The target is a DUF5615 domain-containing protein from Nostocales.

Target sequence: MNNLRFLADVHISPLTVAALKLKGYDILQSTDLLPNTAADVDILGLARVEGRIIITQDLNFLMLITMNLI

Starting nanobody (VHH) binder: QVQLQESGGGLVQSGGSLRLSCAASRNISSLIAVGWYRQAPGNQRELVASITSNGYIYYVDSVKGRFTISRDIAENTVYLQMNSLNPEDTAVYYCKGILRVGPYTYTYWGKGTQVTVSS

In silico complex, binder last:
Amino acid sequence: MNNLRFLADVHISPLTVAALKLKGYDILQSTDLLPNTAADVDILGLARVEGRIIITQDLNFLMLITMNLI
Amino acid sequence: QVQLQESGGGLVQSGGSLRLSCAASRNISSLIAVGWYRQAPGNQRELVASITSNGYIYYVDSVKGRFTISRDIAENTVYLQMNSLNPEDTAVYYCKGILRVGPYTYTYWGKGTQVTVSS
């Protein structure tokens, strides 16, 4: 956790994001910047520019939690 | 605390252009994002465009190719250049700024500026 930065996709609860922030994780909520209907390509683009690892319940995004799995 | 003030709204004919400005009371590079939103009567406020501190830019489909978001760090201002306006662009336009302090995220809104596009 030392320097990892995260981006929660549109399906992650704001309450979950807030709890992780309070535990000291550097996590950004994608719906602060994108609509809740944003396409996967826009979420990936945001994550790439921001240097953040996507947190998701979506199997298509699970491989993006660490750079080593992609 | 961040204060945001919009300007540049007005009445314009269909096909015309306007440039909106959002002046910030603190260095805009310290905000993780600045976005433009709009609200037409009877509708919910909706995102139009956003720009992050690292330079990510997002546009909703209805404005792609017509609107351009930009920032001027020296002037502490975010712009929305709106071209090829049509009556469906009529709304109050709001600037939103997002600040993070430790685990907390703070959202700041401007007071809004009216854009009216006549047919």
């Amino acid at each position: 956790m030392n320097n990892l930065r995260f981006l929660a996709d549109v399906h992650i609860s704001p309450l979950t994001v807030a709890a992780l922030k309070l535990k000291g994780y550097d996590i950004l909520q994608s719906t602060d910047l994108l609509p809740n209907t944003a396409a996967d390509v826009d979420i990936l683009g945001l994550a790439r520019v921001e240097g953040r690892i996507i947190i998701t319940q979506d199997l298509n995004f699970l491989m993006l939690i660490t750079m080593n799995l992609i | 605390q961040v204060q945001l003030q919009e300007s540049g709204g007005g009445l314009v004919q269909s096909g015309g252009s306007l440039r909106l400005s959002c002046a910030a009371s603190r260095n805009i590079s310290s905000l993780i994002a600045v976005g433009w939103y709009r609200q037409a009567p009877g509708n919910q406020r909706e995102l139009v465009a956003s720009i992050t501190s690292n330079g990510y830019i997002y546009y909703v489909d209805s404005v792609k190719g017509r609107f351009t978001i930009s920032r001027d760090i020296a002037e502490n201002t975010v712009y929305l250049q709106m071209n090829s306006l049509n009556p469906e662009d009529t709304a109050v336009y709001y600037c939103k700024g997002i600040l993070r302090v430790g685990p907390y995220t703070y959202t700041y809104w401007g007071k809004g500026t009216q854009v009216t596009v006549s047919s």

All structures and binding effects here are computed predictions, and none is a laboratory measurement.

Round 1. The binder's Y56, in CDR2, lies against the target's helical G45, L46 and V49 and hydrogen-bonds to the backbone of D42. What does Y56→Q do?

Result: Computed binding goes down sharply, and the model cannot place the binder reliably. Glutamine can still form hydrogen bonds, but probably cannot replace a broad ring on this nonpolar surface.

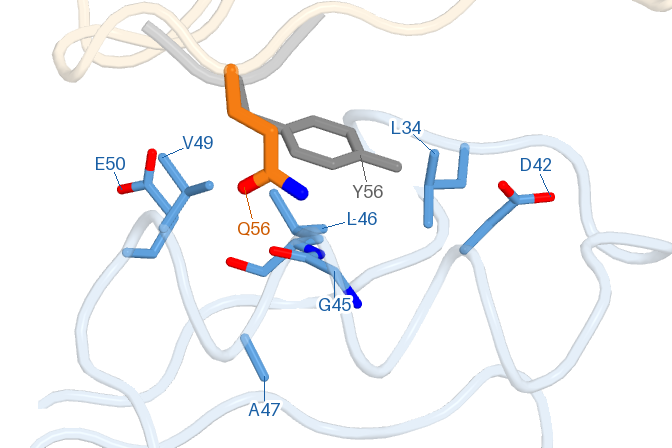
Y56→Q laid onto the reference pose, with the old side chain gray, the new one orange and target residues, including G45, L46 and V49, blue. The close-ups each come from a single predicted structure, whose polar contacts are dashed; some don't hold up in repeat predictions, and the text doesn't count them.

Round 2. The binder's Y58 rests against target L34, P35 and D42. How does Y58→N fare?

Result: The variant is predicted to bind far more weakly, with no dependable pose. Asparagine is likely too short and polar to cover the target's leucine and proline.

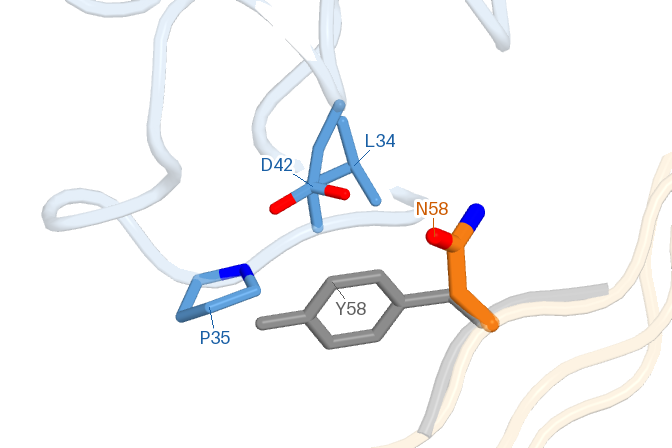
Y58→N overlaid on the reference pose beside target L34, P35 and D42.

Round 3. In CDR3, the binder's T105 hydrogen-bonds to target K21. What follows from T105→N?

Result: Computed binding is about the same, so the starting design remains the reference. N105 bonds to target D32 instead, and binder Y104 loses contact with target L22. One polar contact may simply stand in for another.

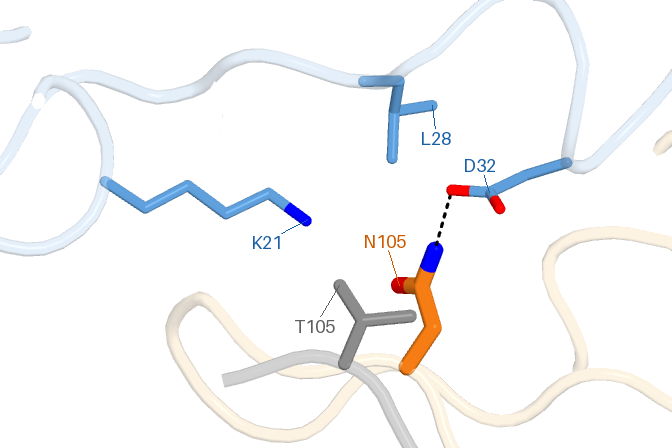
T105→N with target K21, L28 and D32.

Round 4. The binder's T52, in CDR2, touches target L33 and E50 and hydrogen-bonds to the latter. What happens with T52→N?

Result: The modelled interaction gets much weaker, and the binder's placement becomes uncertain. Threonine's compact pairing of hydroxyl and methyl groups may fit here in a way that an amide cannot.

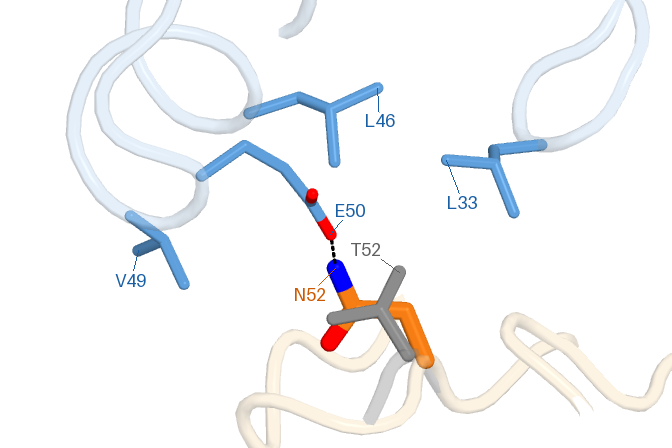
T52→N among target L33, L46, V49 and E50.

Round 5. Binder T52 meets target L33 and E50, while binder Y58 covers target L34, P35 and D42. What if T52→S and Y58→V come together?

Result: By the model, this design is far less likely to bind, and no convincing pose emerges. Both side chains shrink, which probably costs packing, but their effects cannot be separated.

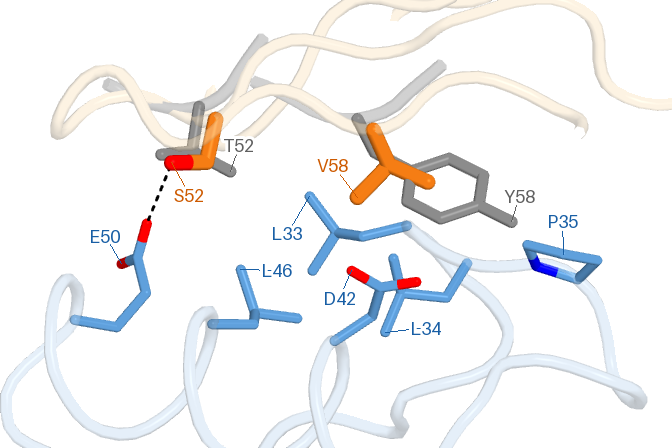
T52→S and Y58→V with target L33, L34, P35, D42 and E50.

Round 6. Binder Y56 covers target G45, L46 and V49 and bonds to the D42 backbone. In CDR3, binder R100 forms a salt bridge with target D26 and bonds to the I27 backbone, close to the target's positive K21 and R52. What do Y56→F and R100→T do?

Result: Computed binding goes up, and this design becomes the reference. F56 keeps the helix packing without the hydrogen bond, while T100 only grazes target L28. Relief of charge repulsion or a more hydrophobic ring could be responsible, though neither substitution is tested alone.

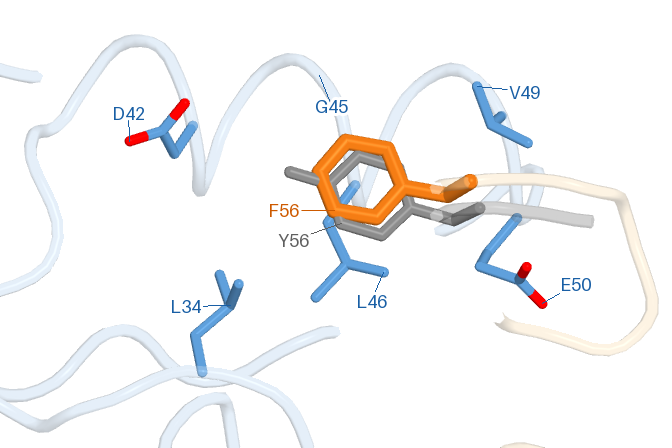
Y56→F against target D42, G45, L46 and V49.

Round 7. Binder S53 just brushes target E50, and binder Y58 lies on target L34, P35 and D42. How does the design respond to S53→D with Y58→R?

Result: It is predicted to bind much worse, with no trustworthy placement. Aspartate may repel target E50, and arginine may be a poor replacement for the ring, even with the target's acidic D42 nearby.

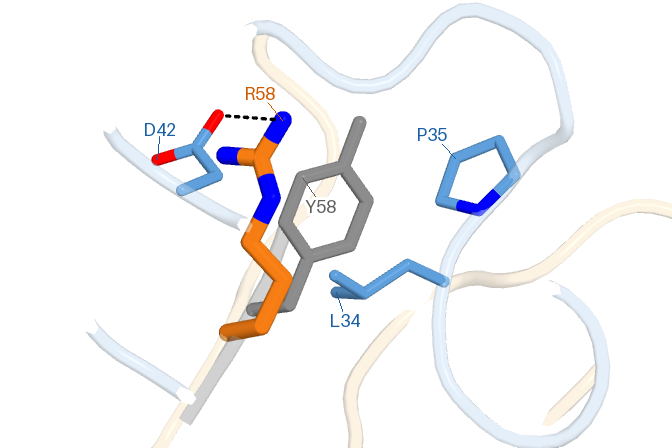
Y58→R beside target L34, P35 and D42.

Round 8. In CDR2, binder N54 contacts target V49 and hydrogen-bonds to E50, while in CDR3 binder T105 bonds to target K21. What comes of N54→D plus T105→Y?

Result: Computed binding drops steeply, leaving the pose unresolved. A negative charge beside target E50 is a plausible cause, although the bulky tyrosine could also contribute.

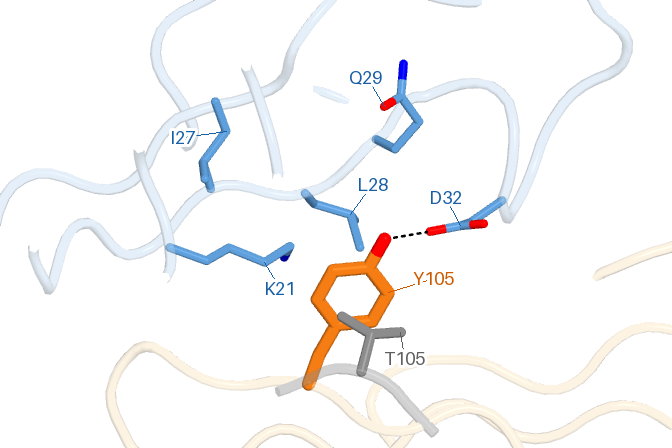
T105→Y near target K21, L28 and D32.

Round 9. Binder F56 sits on target G45, L46 and V49, and binder Y58 on target L34, P35 and D42. What is the effect of F56→L with Y58→E?

Result: The modelled interaction becomes far weaker, and no reliable complex forms in the prediction. Removing both rings probably strips away much of the packing, and glutamate may also repel target D42.

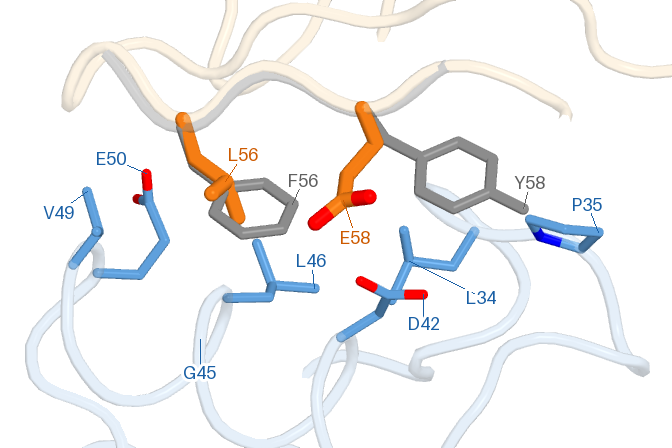
F56→L and Y58→E laid onto the reference pose, with target L34, P35, D42, L46 and V49.

Round 10. The binder's S50, in CDR2, hydrogen-bonds to the backbone of target L33. Where does S50→L lead?

Result: The variant is predicted to bind more tightly and becomes the reference, now carrying L50, F56 and T100. Its leucine nestles against target L33. Binder A33, L47 and K96 lose their respective contacts with target L33, L34 and D32, so the new hydrophobic contact seems to outweigh both these losses and the serine's bond.

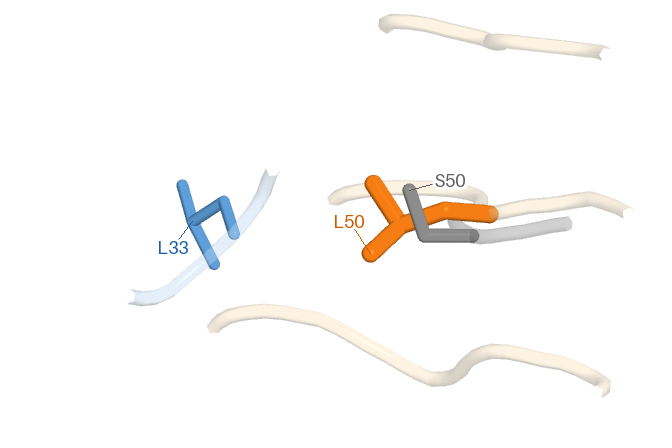
S50→L next to target L33.

Round 11. In CDR1, binder I32 lightly touches target L28 and L33, while binder F56 now spans target L34, G45, L46 and V49. What do I32→L and F56→M bring?

Result: Computed binding falls a long way. L32 settles against target L28 and L33, but M56 holds only L46 and V49. Binder T52 and N54 stop packing against target E50, although hydrogen bonds appear from binder N54 to the target's V49 backbone and from the binder's P103 backbone to target K21. Losing the ring may unsettle CDR2, but the paired substitution leaves that uncertain.

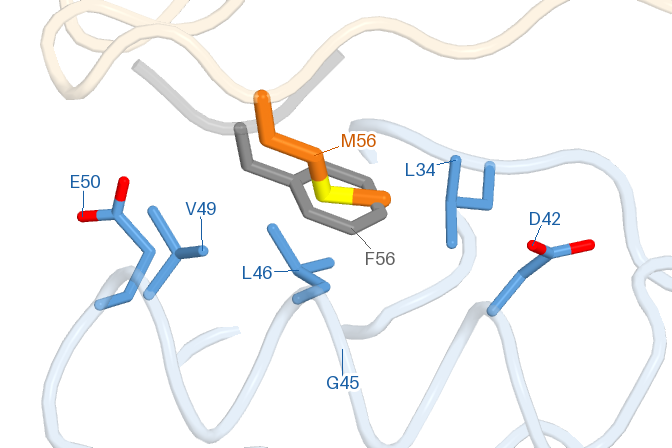
F56→M with target L34, G45, L46 and V49.

Round 12. Binder F56 covers target L34, G45, L46 and V49, and binder Y58 reaches target L34, P35, A38 and D42. How do F56→H and Y58→K compare with the reference?

Result: The model finds binding much less likely and offers no firm pose. Histidine is aromatic but smaller and more polar, and lysine has no flat face, so both may cover this patch poorly.

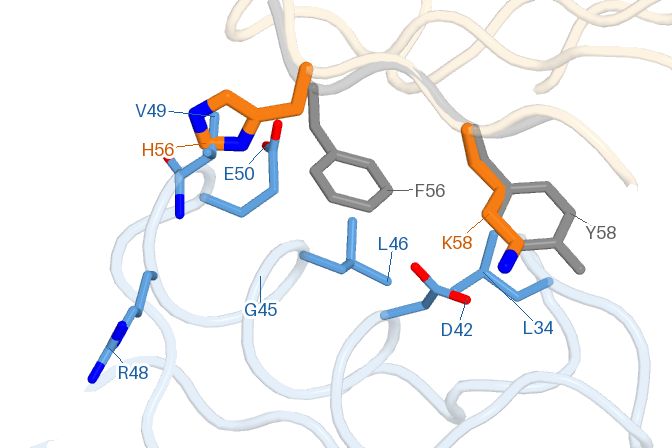
F56→H and Y58→K overlaid on the reference pose, with target L34, D42, G45, L46 and V49.

Round 13. Binder N54 touches target V49 and bonds to E50, while binder F56 lies across target L34, G45, L46 and V49. What about N54→M with F56→Y?

Result: Predicted binding is essentially unchanged, and the reference stays. M54 touches target V49 and E50, bonding to E50 through its own backbone, and Y56 regains the bond to the target's D42 backbone but leaves L34. Binder S53, P103 and T105 gain contacts with target E50, L22 and K21, respectively. The contacts alone do not explain why these additions bring no benefit.

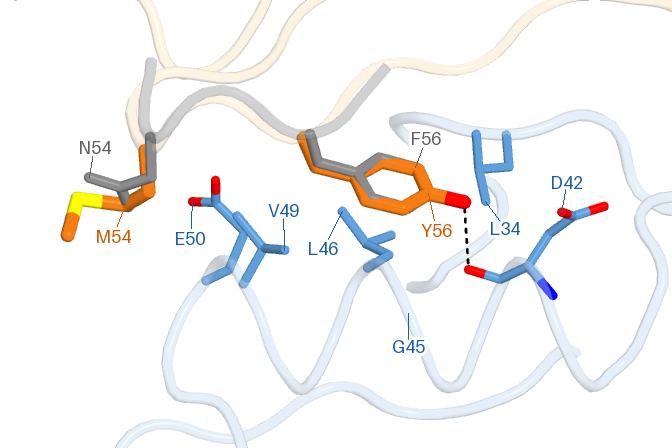
N54→M and F56→Y with target D42, G45, L46, V49 and E50.

Round 14. Binder I32 skims target L28 and L33, and binder T52 rests against and bonds to target E50. What happens with I32→R and T52→R?

Result: The design is predicted to bind far worse, and its position on the target is unclear. Although arginine could pair with target E50, such long, charged side chains may crowd the site or sit badly beside its leucines.

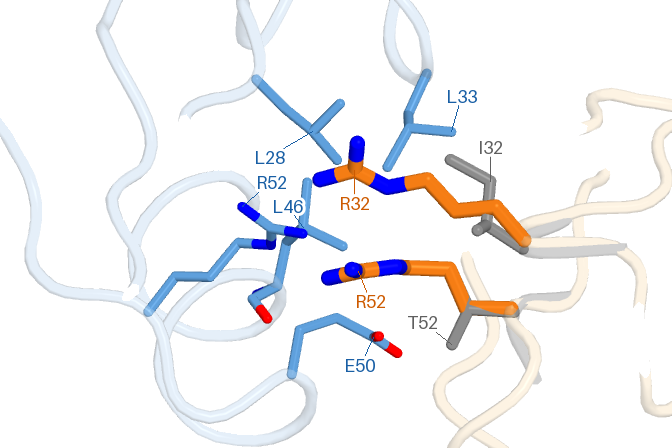
I32→R and T52→R laid onto the reference pose, with target L28, L33, L46 and E50.

Round 15. Binder F56 contacts target L34, G45, L46 and V49. What does F56→L do alone?

Result: Computed binding goes down greatly. L56 keeps target L46 and V49 but misses L34 and G45. Binder T52 loses its hold on target E50, and binder N54 its packing there, despite new contacts from binder I32, A33 and N54 to target E50, L33 and V49, respectively. The resemblance to the methionine variant suggests that this position needs a broad, flat ring as well as hydrophobicity.

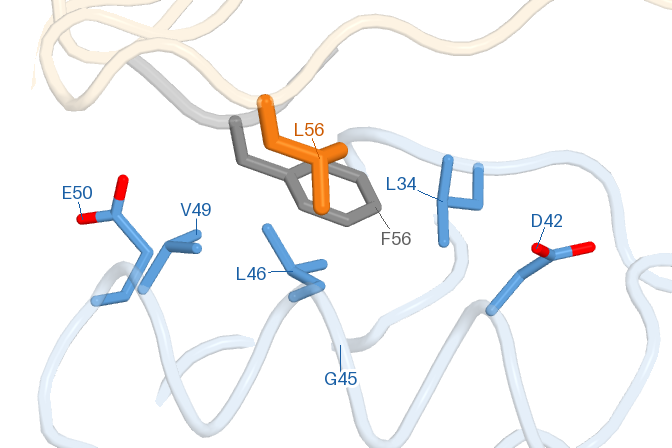
F56→L against target L34, G45, L46 and V49.

Round 16. Binder S53 makes only glancing contact with target E50, while binder N54 lies against target V49 and E50 and bonds to the latter. How do S53→R and N54→R fare?

Result: The modelled interaction gets stronger, and both substitutions enter the reference. R53 still hardly meets target E50. R54 keeps the packing, bonds through its backbone to E50 and also bonds to that residue's backbone, while binder T105 regains its bond to target K21. Positive charge near the glutamate may help despite the nearby target R5, though neither arginine can be credited alone.

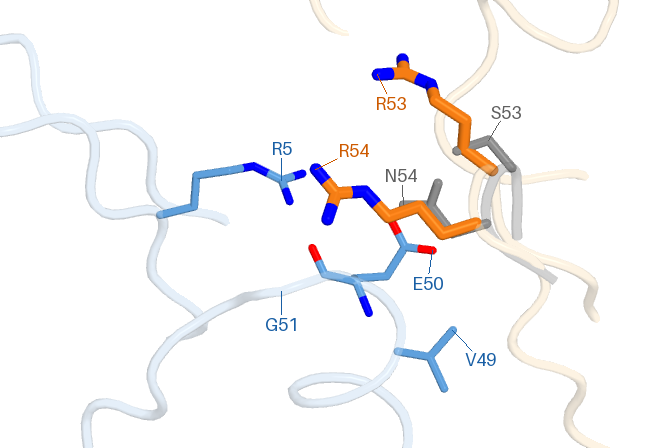
S53→R and N54→R with target R5, V49, E50 and G51.

Round 17. Binder R54 touches target V49 and bonds with E50, close to the target's positive R5. What does reversing its charge with R54→E do?

Result: The variant is predicted to bind much more weakly. E54 still touches target V49 and E50, but the hydrogen bonds are gone. Repulsion from E50 probably outweighs any attraction to R5, which also fits the earlier pair containing N54→D.

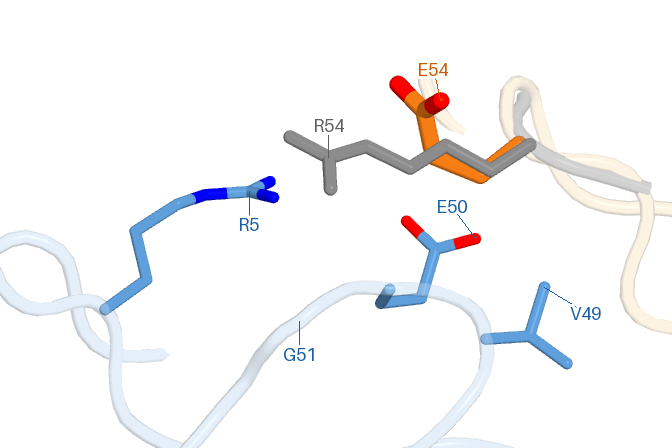
R54→E with target R5, V49, E50 and G51.

Round 18. Binder I32 now sits against target L28 and L33. What follows from I32→V?

Result: Computed binding holds roughly level, and the reference is kept. V32 retains target L33 but not L28, and binder L47 loses contact with target P35. These contacts seem to matter little.

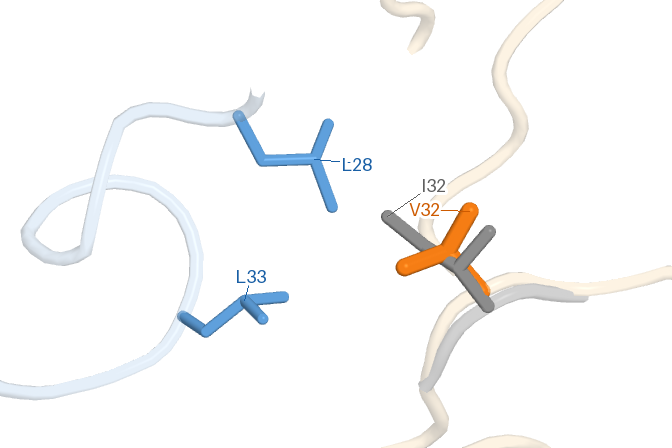
I32→V beside target L28 and L33.

The best design overall is the one from round 16, carrying S50→L, S53→R, N54→R, Y56→F and R100→T. It is predicted to bind far better than the starting nanobody, and its interface is modelled with confidence.

Final sequence: QVQLQESGGGLVQSGGSLRLSCAASRNISSLIAVGWYRQAPGNQRELVALITRRGFIYYVDSVKGRFTISRDIAENTVYLQMNSLNPEDTAVYYCKGILTVGPYTYTYWGKGTQVTVSS

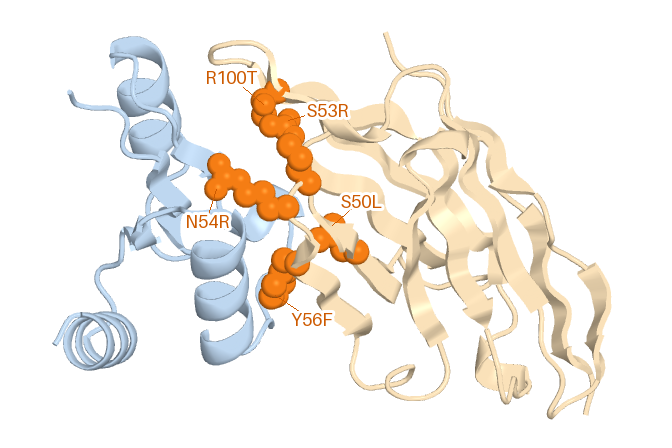
The whole final complex, with the target pale blue, the binder pale orange and the side chains that differ from the start as orange spheres.

The predictions favor a binder that holds this target mainly through CDR2. Binder position 56 calls for phenylalanine or tyrosine over target G45, L46 and V49, and position 58 for tyrosine over target L34, P35 and D42. Around target E50, they favor threonine at binder position 52 and arginines at 53 and 54, which were introduced together. Leucine is preferred to serine at binder position 50, although its contact with target L33 is not evident in the final complex.

Outside CDR2, the model tolerates valine at binder position 32 and asparagine at 105, and removing the positive charge at 100 may help. It disfavors a negative charge at binder position 54, aliphatic or smaller polar side chains at 56, and asparagine at 52 or 58. Every other replacement of binder T52 or Y58 also came with a large predicted loss, though always alongside a second substitution, so the safest course is to keep both.